# Mutating a minibinder against 16S rRNA aminocarboxypropyltransferase

The target is 16S rRNA aminocarboxypropyltransferase from the TACK group.

Target sequence: MDPVQLFVLHLHQCDPRKCTSLKLKRFGLVRLVGSPRRLPGGAIILTPFSRRVLNPSDRVTAVRRGIVAVDCSWNEIEVLRSLRLRGFGRRLPLLFAANPINYAKPHKLSTVEAFAAALYILGFEELADRLLSLFKWGPHFVSLNERLLSLYAKAKSESEVVDAERQIVRELLGG

Starting binder: QKIDALESILIYLLIYERFYESFKEEEFKDFLEEFGIKFTYDEAMEYFKENREEMIEILRKILSQ

Co-folded model of the target and the binder:
Amino acid sequence: MDPVQLFVLHLHQCDPRKCTSLKLKRFGLVRLVGSPRRLPGGAIILTPFSRRVLNPSDRVTAVRRGIVAVDCSWNEIEVLRSLRLRGFGRRLPLLFAANPINYAKPHKLSTVEAFAAALYILGFEELADRLLSLFKWGPHFVSLNERLLSLYAKAKSESEVVDAERQIVRELLGG
Amino acid sequence: QKIDALESILIYLLIYERFYESFKEEEFKDFLEEFGIKFTYDEAMEYFKENREEMIEILRKILSQ
Repeated sequence: MDPVQLFVLHLHQCDPRKCTSLKLKRFGLVRLVGSPRRLPGGAIILTPFSRRVLNPSDRVTAVRRGIVAVDCSWNEIEVLRSLRLRGFGRRLPLLFAANPINYAKPHKLSTVEAFAAALYILGFEELADRLLSLFKWGPHFVSLNERLLSLYAKAKSESEVVDAERQIVRELLGG
Repeated sequence: QKIDALESILIYLLIYERFYESFKEEEFKDFLEEFGIKFTYDEAMEYFKENREEMIEILRKILSQ
């Protein structure tokens, strides 16, 4: 029994080899919907445009209402900006991609990586691992970001996640 | 493109240098192979040694935005 329901708003056709959400749907791990009307109201919505950072205090909302990702490419990110979805927008803190399109790039996560990161931060590591295991490169996401995810998951508030993010940036840059 | 792959190698190796006590050579070789990166392990490490400080400055600009 999955502790958190995962939803993808799927707005565009995608190459099955690149689109991680289609594989997640095939394995019954996410629900794909083509319209905002089919999304649960009050869910956590993963978006880079939110001023609010995902943090462990979002766990209750995620368990109750689920987590939503919008499946569009980073080249089409302005579509996500124009959408008005009912729920609680959250950006992910700094993490590095392991997907073959954006190797080690900051913030350029695939849909499966975005869900896995959110689940790790919220304390659902087993479900996150199940999602990632569907992709040969998926487990590398965890090993690459192990320190970062550990720090974010230990935070007790949004401000503590922001502080952890700042610490990581300082350490990465040598200060 | 090849330039993006080189940047990715630099960032990957910097992350391990900064955050991890031991570098897992076999895991890095799997990373190179998994993503089709044509560099050998030794070539990637040599490239990192030569470009490390430049990469840090590039990251500073990216992460300050």

Every structure and outcome described here is computed, and none is measured.

## I62L

This mutant is disfavored by the calculation. In the binder's third helix, Ile62 only grazes target Pro106, whereas leucine rests against it. Elsewhere, binder Leu59 reaches target Leu173 and binder Leu14 leaves target Leu172, an exchange that does not clearly explain the result. The starting binder remains the parent sequence.

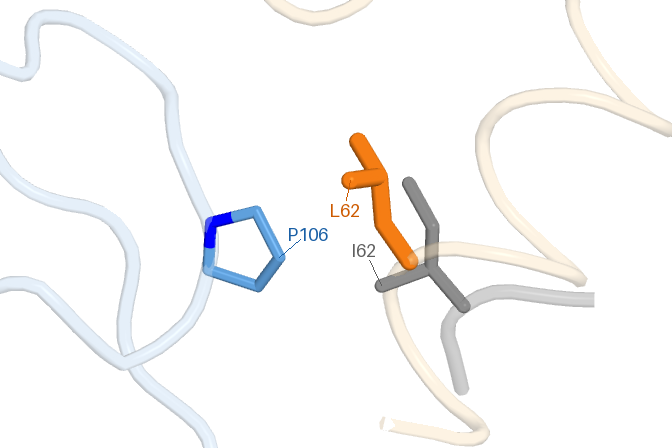
I62L beside target Pro106, with the old side chain gray, the new one orange and target residues blue. Dashes in these pictures mark polar contacts in a single prediction; a bond that most other predictions lack is treated as absent in the text.

## S8I + I11V + R18K + E27M

Predicted binding is much weaker. In the parent sequence, Ser8 and Arg18 of the first helix hydrogen-bond to the target backbone, Ile11 lies against target Phe96 and Ala104, and Glu27 of the second helix hydrogen-bonds to target Ser143. The mutant cannot be placed reliably on the target, so no single mutation can be blamed.

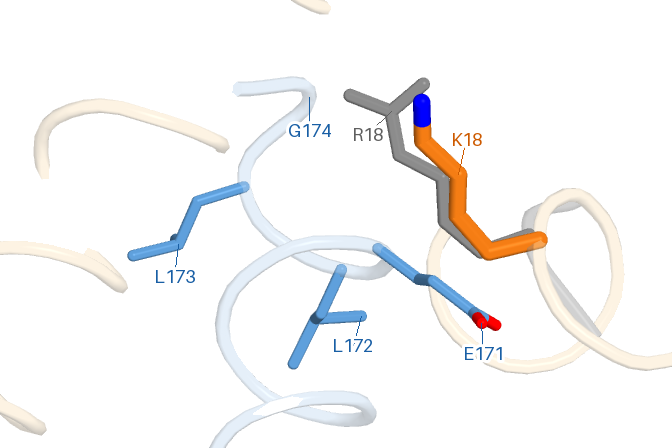
R18K near target Glu171, Leu172, Leu173 and Gly174.

## D30K + F35Q

These second-helix mutations are predicted to destabilize the complex. Binder Asp30 only brushes target His140, and lysine finds no lasting partner. Binder Phe35 covers target Pro100, Tyr103 and Trp137, while glutamine keeps only the proline. Lost aromatic packing may contribute, although the charge reversal is a confounding change.

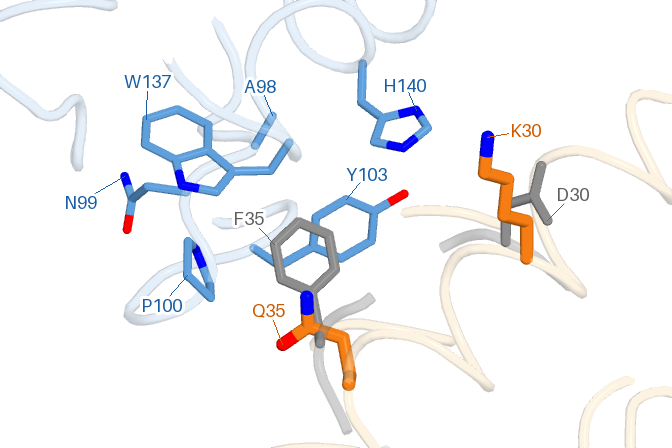
F35Q and D30K with target Pro100, Tyr103, Trp137 and His140.

## F19Y + D30R + F31P + F35Y

The calculation strongly disfavors this combination. Binder Tyr19 gains a hydrogen bond to target Glu171 but loses the contacts phenylalanine made with target Leu148 and Ile168. Binder Tyr35 lets go of target Trp137, and the new Arg30 has no steady partner. Binder Pro31 still touches target Tyr103, but proline lacks a backbone NH and may distort the second helix.

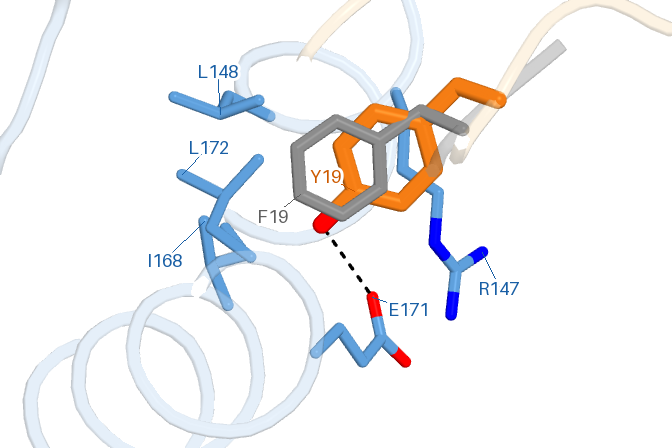
F19Y among target Arg147, Leu148, Ile168, Glu171 and Leu172.

## F31S + I56K

Here predicted binding is far weaker. Binder Ser31 keeps phenylalanine's contact with target Tyr103 and adds a hydrogen bond to it. In the third helix, Lys56 lies against target Leu173 as isoleucine did, while binder Arg18 loses its bond to the target Leu172 backbone. Bringing a charge beside a leucine may be costly, but neither mutation is isolated.

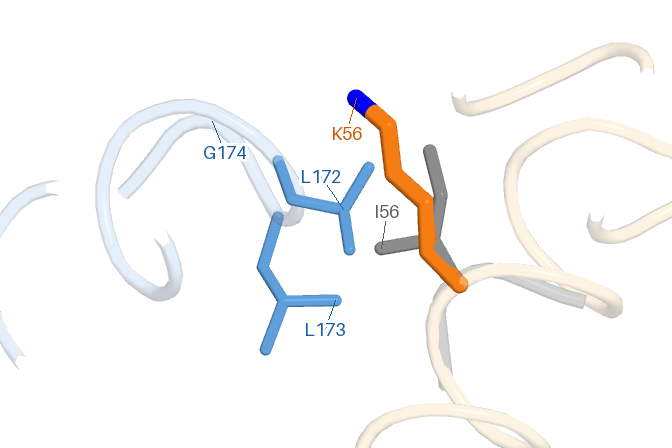
I56K beside target Leu172, Leu173 and Gly174.

## S8W

This single mutation is predicted to destabilize the complex severely. Binder Ser8 hydrogen-bonds to the backbone of target Tyr103. Tryptophan spreads along the target loop from Tyr103 to Pro106 but forfeits that bond, and the salt bridge from binder Glu7 to target Lys105 also goes. Extra surface apparently cannot replace a small, well-placed hydroxyl.

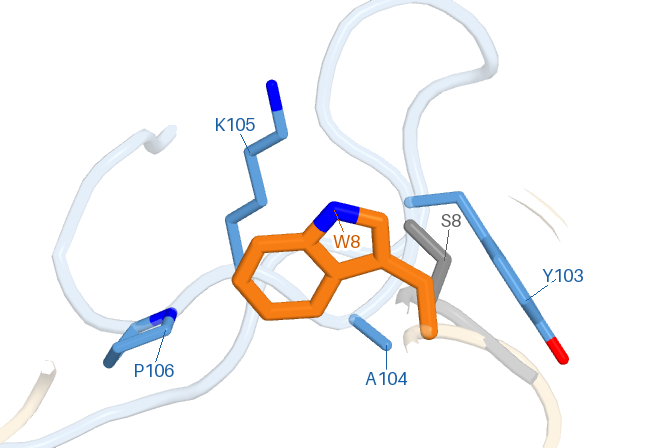
S8W against target Tyr103, Ala104, Lys105 and Pro106.

## R18V + I56K

The pair is disfavored by the calculation. Binder Val18 touches target Glu171 and Leu172 but cannot reproduce arginine's hydrogen bonds to their backbone, and binder Lys56 again meets target Leu173. The salt bridge between binder Asp4 and target Lys105 is also lost. The penalty could come from either mutation.

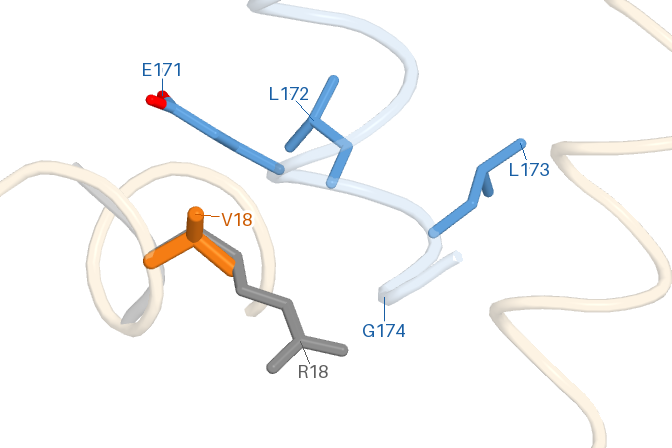
R18V near target Glu171, Leu172 and Leu173.

## L14Y + I56K

Predicted binding becomes much weaker. Binder Tyr14 retains leucine's contact with target Leu172 and hydrogen-bonds to its backbone, while binder Lys56 bonds to the backbone of target Leu173 and Gly174. However, binder Asp4 and Glu7 both release target Lys105. New polar contacts at the target's tail evidently do not ensure a gain.

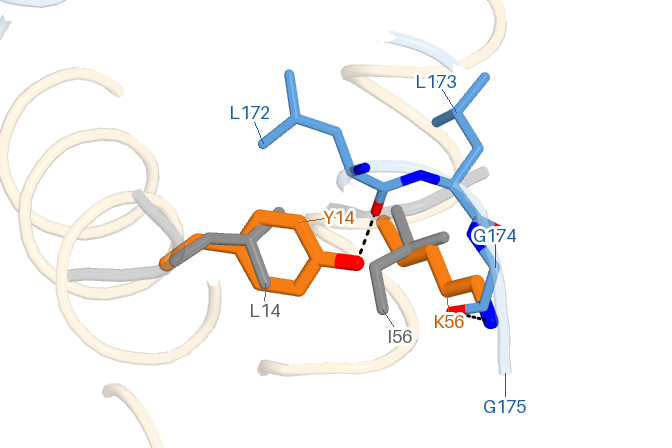
I56K and L14Y beside target Leu172 through Gly175.

## S8A + I56K

This mutant is heavily disfavored by the calculation. Binder Ala8 still touches target Tyr103 but has no hydroxyl to offer its backbone, and binder Lys56 reaches target Leu173 and Gly174. The result fits a need for the serine's hydrogen bond, although every mutant carrying I56K so far has fared poorly.

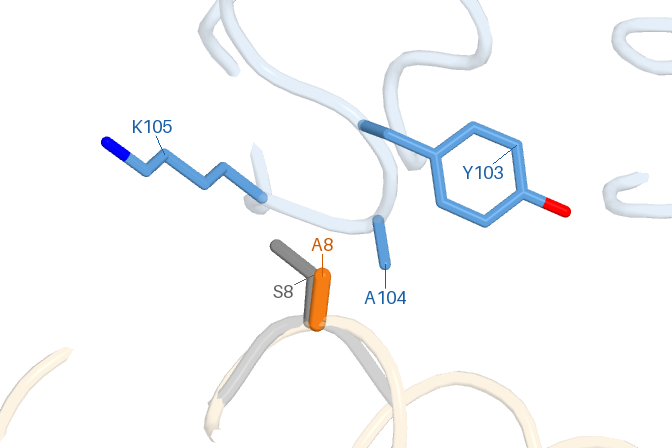
S8A beside target Tyr103, Ala104 and Lys105.

## D4N + E7Q + Y20Q + F35Y

A large destabilization of the complex is predicted. Neutralizing binder Asp4 and Glu7 removes their salt bridges to target Lys105. Binder Tyr20, in the first helix, hydrogen-bonds to the backbone of target Ser143, Leu144, Glu146 and Arg147, whereas glutamine only skims that region. Binder Tyr35 adds bonds to the backbone of target Ala98 and Asn99, apparently too little compensation.

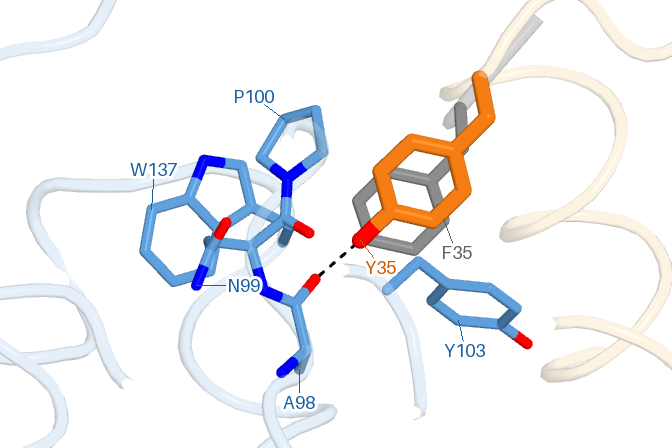
F35Y with target Ala98, Asn99, Pro100, Tyr103 and Trp137.

## I11L + Y12V + F19L + F31S

Predicted binding is stronger, and this mutant becomes the parent sequence. Binder Leu19 keeps phenylalanine's contacts with target Ile168 and Leu172, and its backbone hydrogen-bonds to target Arg147. At binder position 12, the contact shifts from target Leu144 to Tyr103. Binder Leu11 loses target Phe96 and only grazes Ala104, and binder Ser31 merely brushes target Tyr103.

With so much packing lost, the contacts do not readily explain the gain. Trimming the aromatics may let the helices settle better, but the credit belongs to the set.

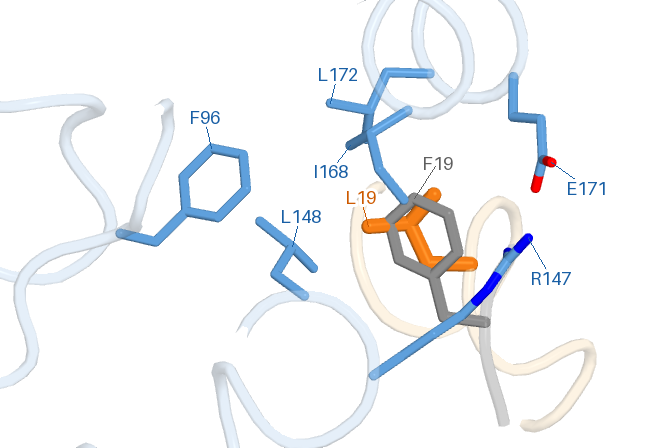
F19L among target Phe96, Arg147, Leu148, Ile168 and Leu172.

## E27D

Shortening this acidic side chain is disfavored by the calculation. In the new parent sequence, Glu27 only grazes target Ser143, and aspartate is similarly marginal against target Ser143 and His140. The contacts explain little, though aspartate's lower helix propensity could matter.

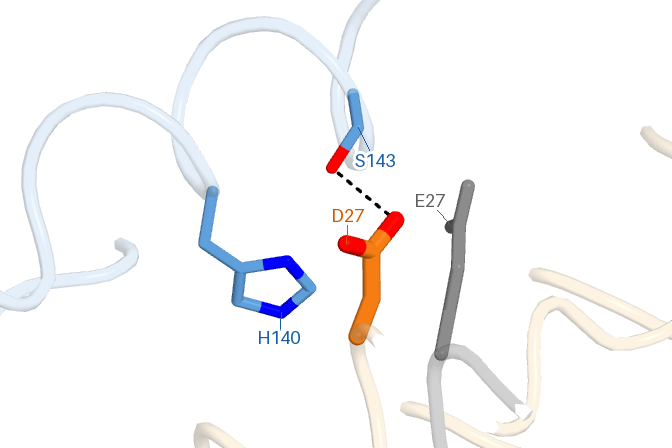
E27D near target His140 and Ser143.

## S8L + L19R + Y20Q + F35W

Predicted binding is far weaker, and no reliable pose emerges. The mutations remove the binder's Ser8 and Tyr20 hydroxyls, put a charge where Leu19 met target Ile168 and Leu172, and enlarge the ring facing target Pro100 and Tyr103. Any of these could contribute.

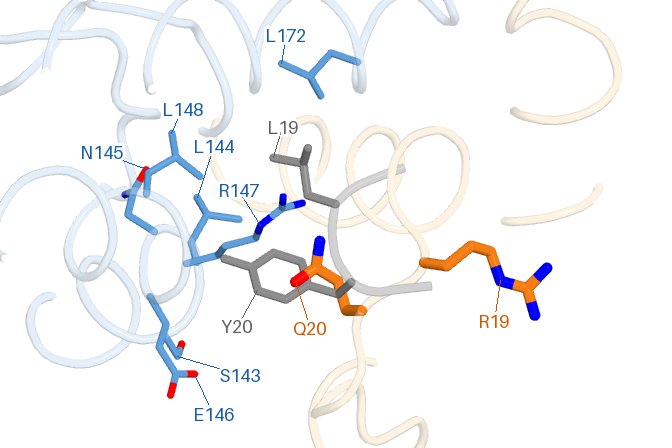
Y20Q and L19R near target Leu144, Glu146, Arg147 and Leu172, with the mutant laid onto the parent sequence's pose.

## Y20V + K24E + E34V + F35H

These mutations are predicted to destabilize the complex greatly. Binder Val20 hardly reaches target Leu144 and makes none of tyrosine's backbone bonds, while Glu24, in a binder loop, loses lysine's faint contact with target Ser143. Binder Val34 moves from target Lys136 to Trp137, and binder His35 bonds to the target Ala98 backbone. Losing Tyr20 is the likeliest cause, though it is not isolated.

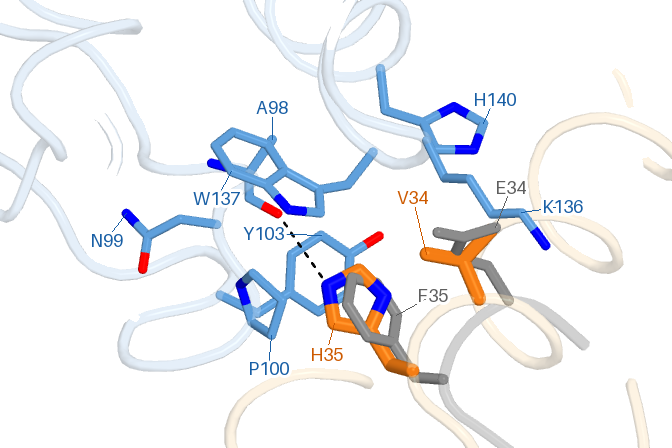
F35H and E34V with target Ala98, Pro100, Tyr103, Lys136 and Trp137.

## I62L

On the current parent sequence, this mutation is favored by the calculation and is carried forward. Binder Ile62 already rests against target Pro106, and leucine extends the contact to Lys105, while binder Leu63 trades target Val169 for Leu173. The same mutation was disfavored in the starting binder, so the intervening changes may have positioned the third helix to use leucine's shape.

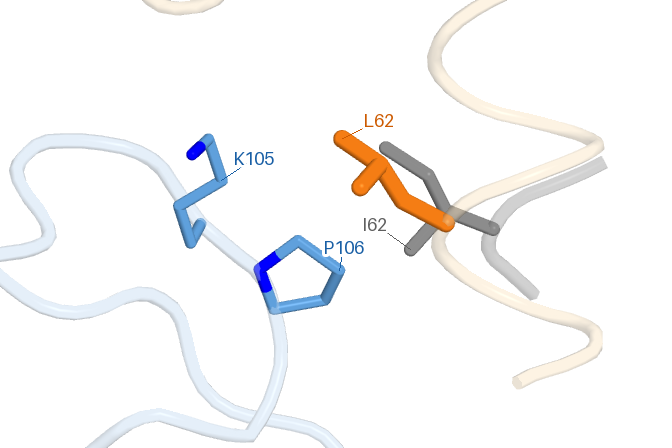
I62L beside target Lys105 and Pro106.

## S8F

The calculation strongly disfavors this mutant. Binder Phe8 touches target Lys105 but loses both the packing and the backbone hydrogen bond that serine had with target Tyr103. Binder Leu62 also parts from target Lys105. As with tryptophan, a ring seems a poor substitute for the hydroxyl.

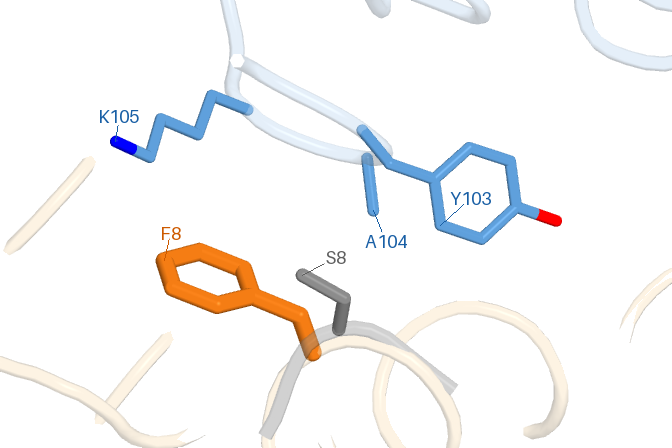
S8F near target Tyr103, Ala104 and Lys105.

## I3H + Y20H + E34V + L63F

Much weaker binding is predicted. In the third helix, Phe63 keeps leucine's partners and adds target Phe96, Val169 and Leu172. But binder His3 loses isoleucine's contact with target Ile101, and binder Val34 cannot make glutamate's bond to the target Trp137 backbone. Binder His20 bonds to target Leu144 while abandoning Glu146 and Arg147. Broader hydrophobic contact does not rescue this combination.

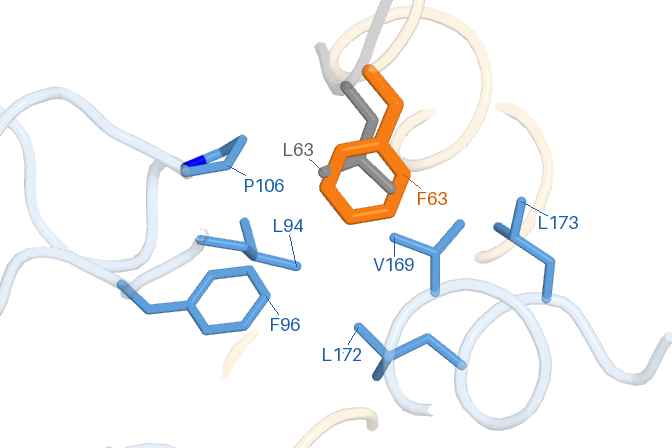
L63F among target Leu94, Phe96, Pro106, Val169, Leu172 and Leu173.

## I3M + E7K + L11M + Y20Q

This mutant is predicted to destabilize the complex. Binder Met11 meets target Ala104 as leucine did, but Met3 loses target Ile101, and Lys7 brings a like charge to a position that grazed target Lys105. Binder Gln20 makes no lasting contact, so the loss of tyrosine's backbone bonds is again a plausible cause.

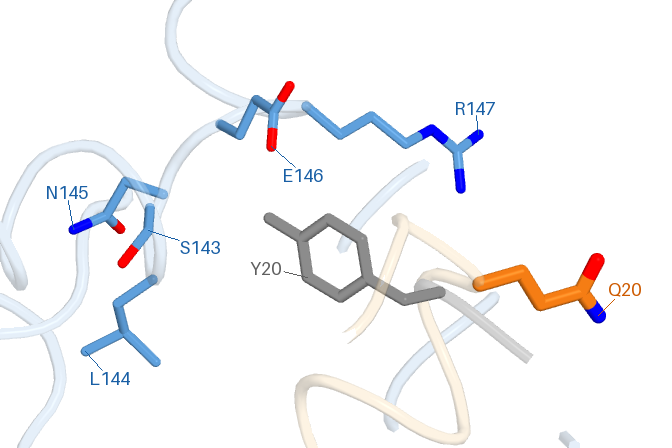
Y20Q near target Ser143 through Arg147.

## R18V + F35Q

Predicted binding is stronger, and both mutations are kept. Binder Val18 gives up arginine's bond to the target Leu172 backbone but lies against Glu171 and Leu172. Binder Gln35 leaves target Pro100 and Trp137, keeps Tyr103 and hydrogen-bonds to the Ala98 backbone. Nearby, binder Ile37 reaches target Tyr103.

Each mutation was disfavored earlier, with a different partner and parent sequence. Glutamine lacked the Ala98 bond then, which may be part of the difference, but neither mutation is tested alone.

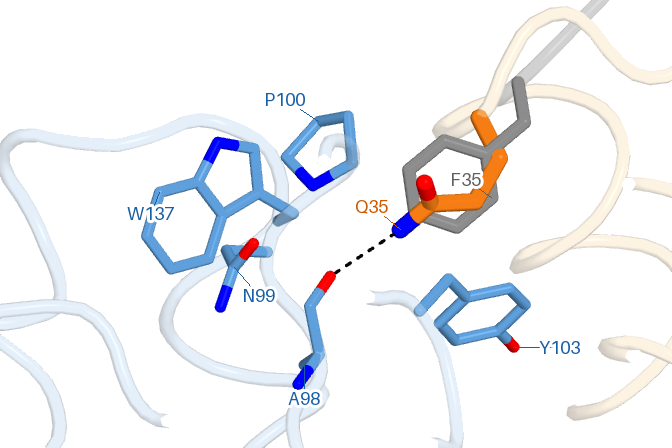
F35Q with target Ala98, Asn99, Pro100, Tyr103 and Trp137.

## The final design and what the target prefers

This last mutant is the best overall, combining I11L + Y12V + R18V + F19L + F31S + F35Q + I62L. Its interface is modelled with confidence, and its predicted binding is far stronger than the starting binder's.

Final binder: QKIDALESILLVLLIYEVLYESFKEEEFKDSLEEQGIKFTYDEAMEYFKENREEMIEILRKLLSQ

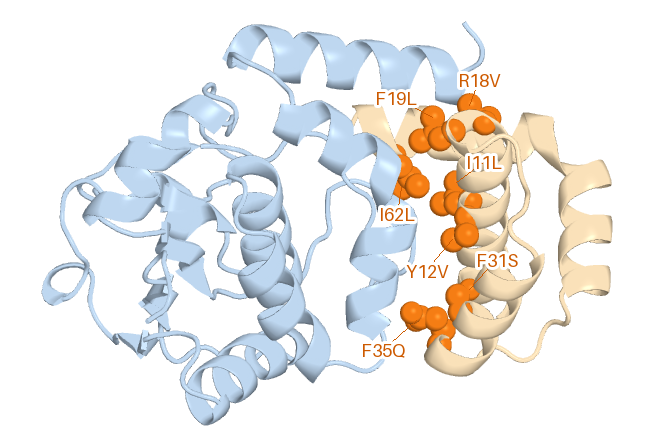
The final complex, with the target pale blue, the binder pale orange and side chains that differ from the start as orange spheres.

The predictions favor hydroxyls that reach the target's backbone: binder Ser8 at target Tyr103, and binder Tyr20 at target Leu144, Glu146 and Arg147. Every mutant replacing either is disfavored, although only position 8 is tested alone.

They also favor aliphatic side chains across the hydrophobic surface. Binder Ile15 covers target Phe96 and Leu144, and binder Val18 and Leu19 meet target Leu172. From the third helix, Ile56, Leu59 and Leu63 surround target Leu173, while Leu62 suits target Lys105 and Pro106 once the other positions are adjusted.

Around target Tyr103 and Ala104, the preferred design uses binder Leu11 and Val12 for packing and Ser31 and Gln35 for hydrogen bonds, all selected in combinations. The starting salt bridges to target Lys105 appear dispensable.

The calculations argue against bulk at binder position 8, losing Tyr20, aspartate at 27 and, less directly, lysine at 56. Additional contacts alone are a poor guide here, and a mutation disfavored in one parent sequence may be favored in another.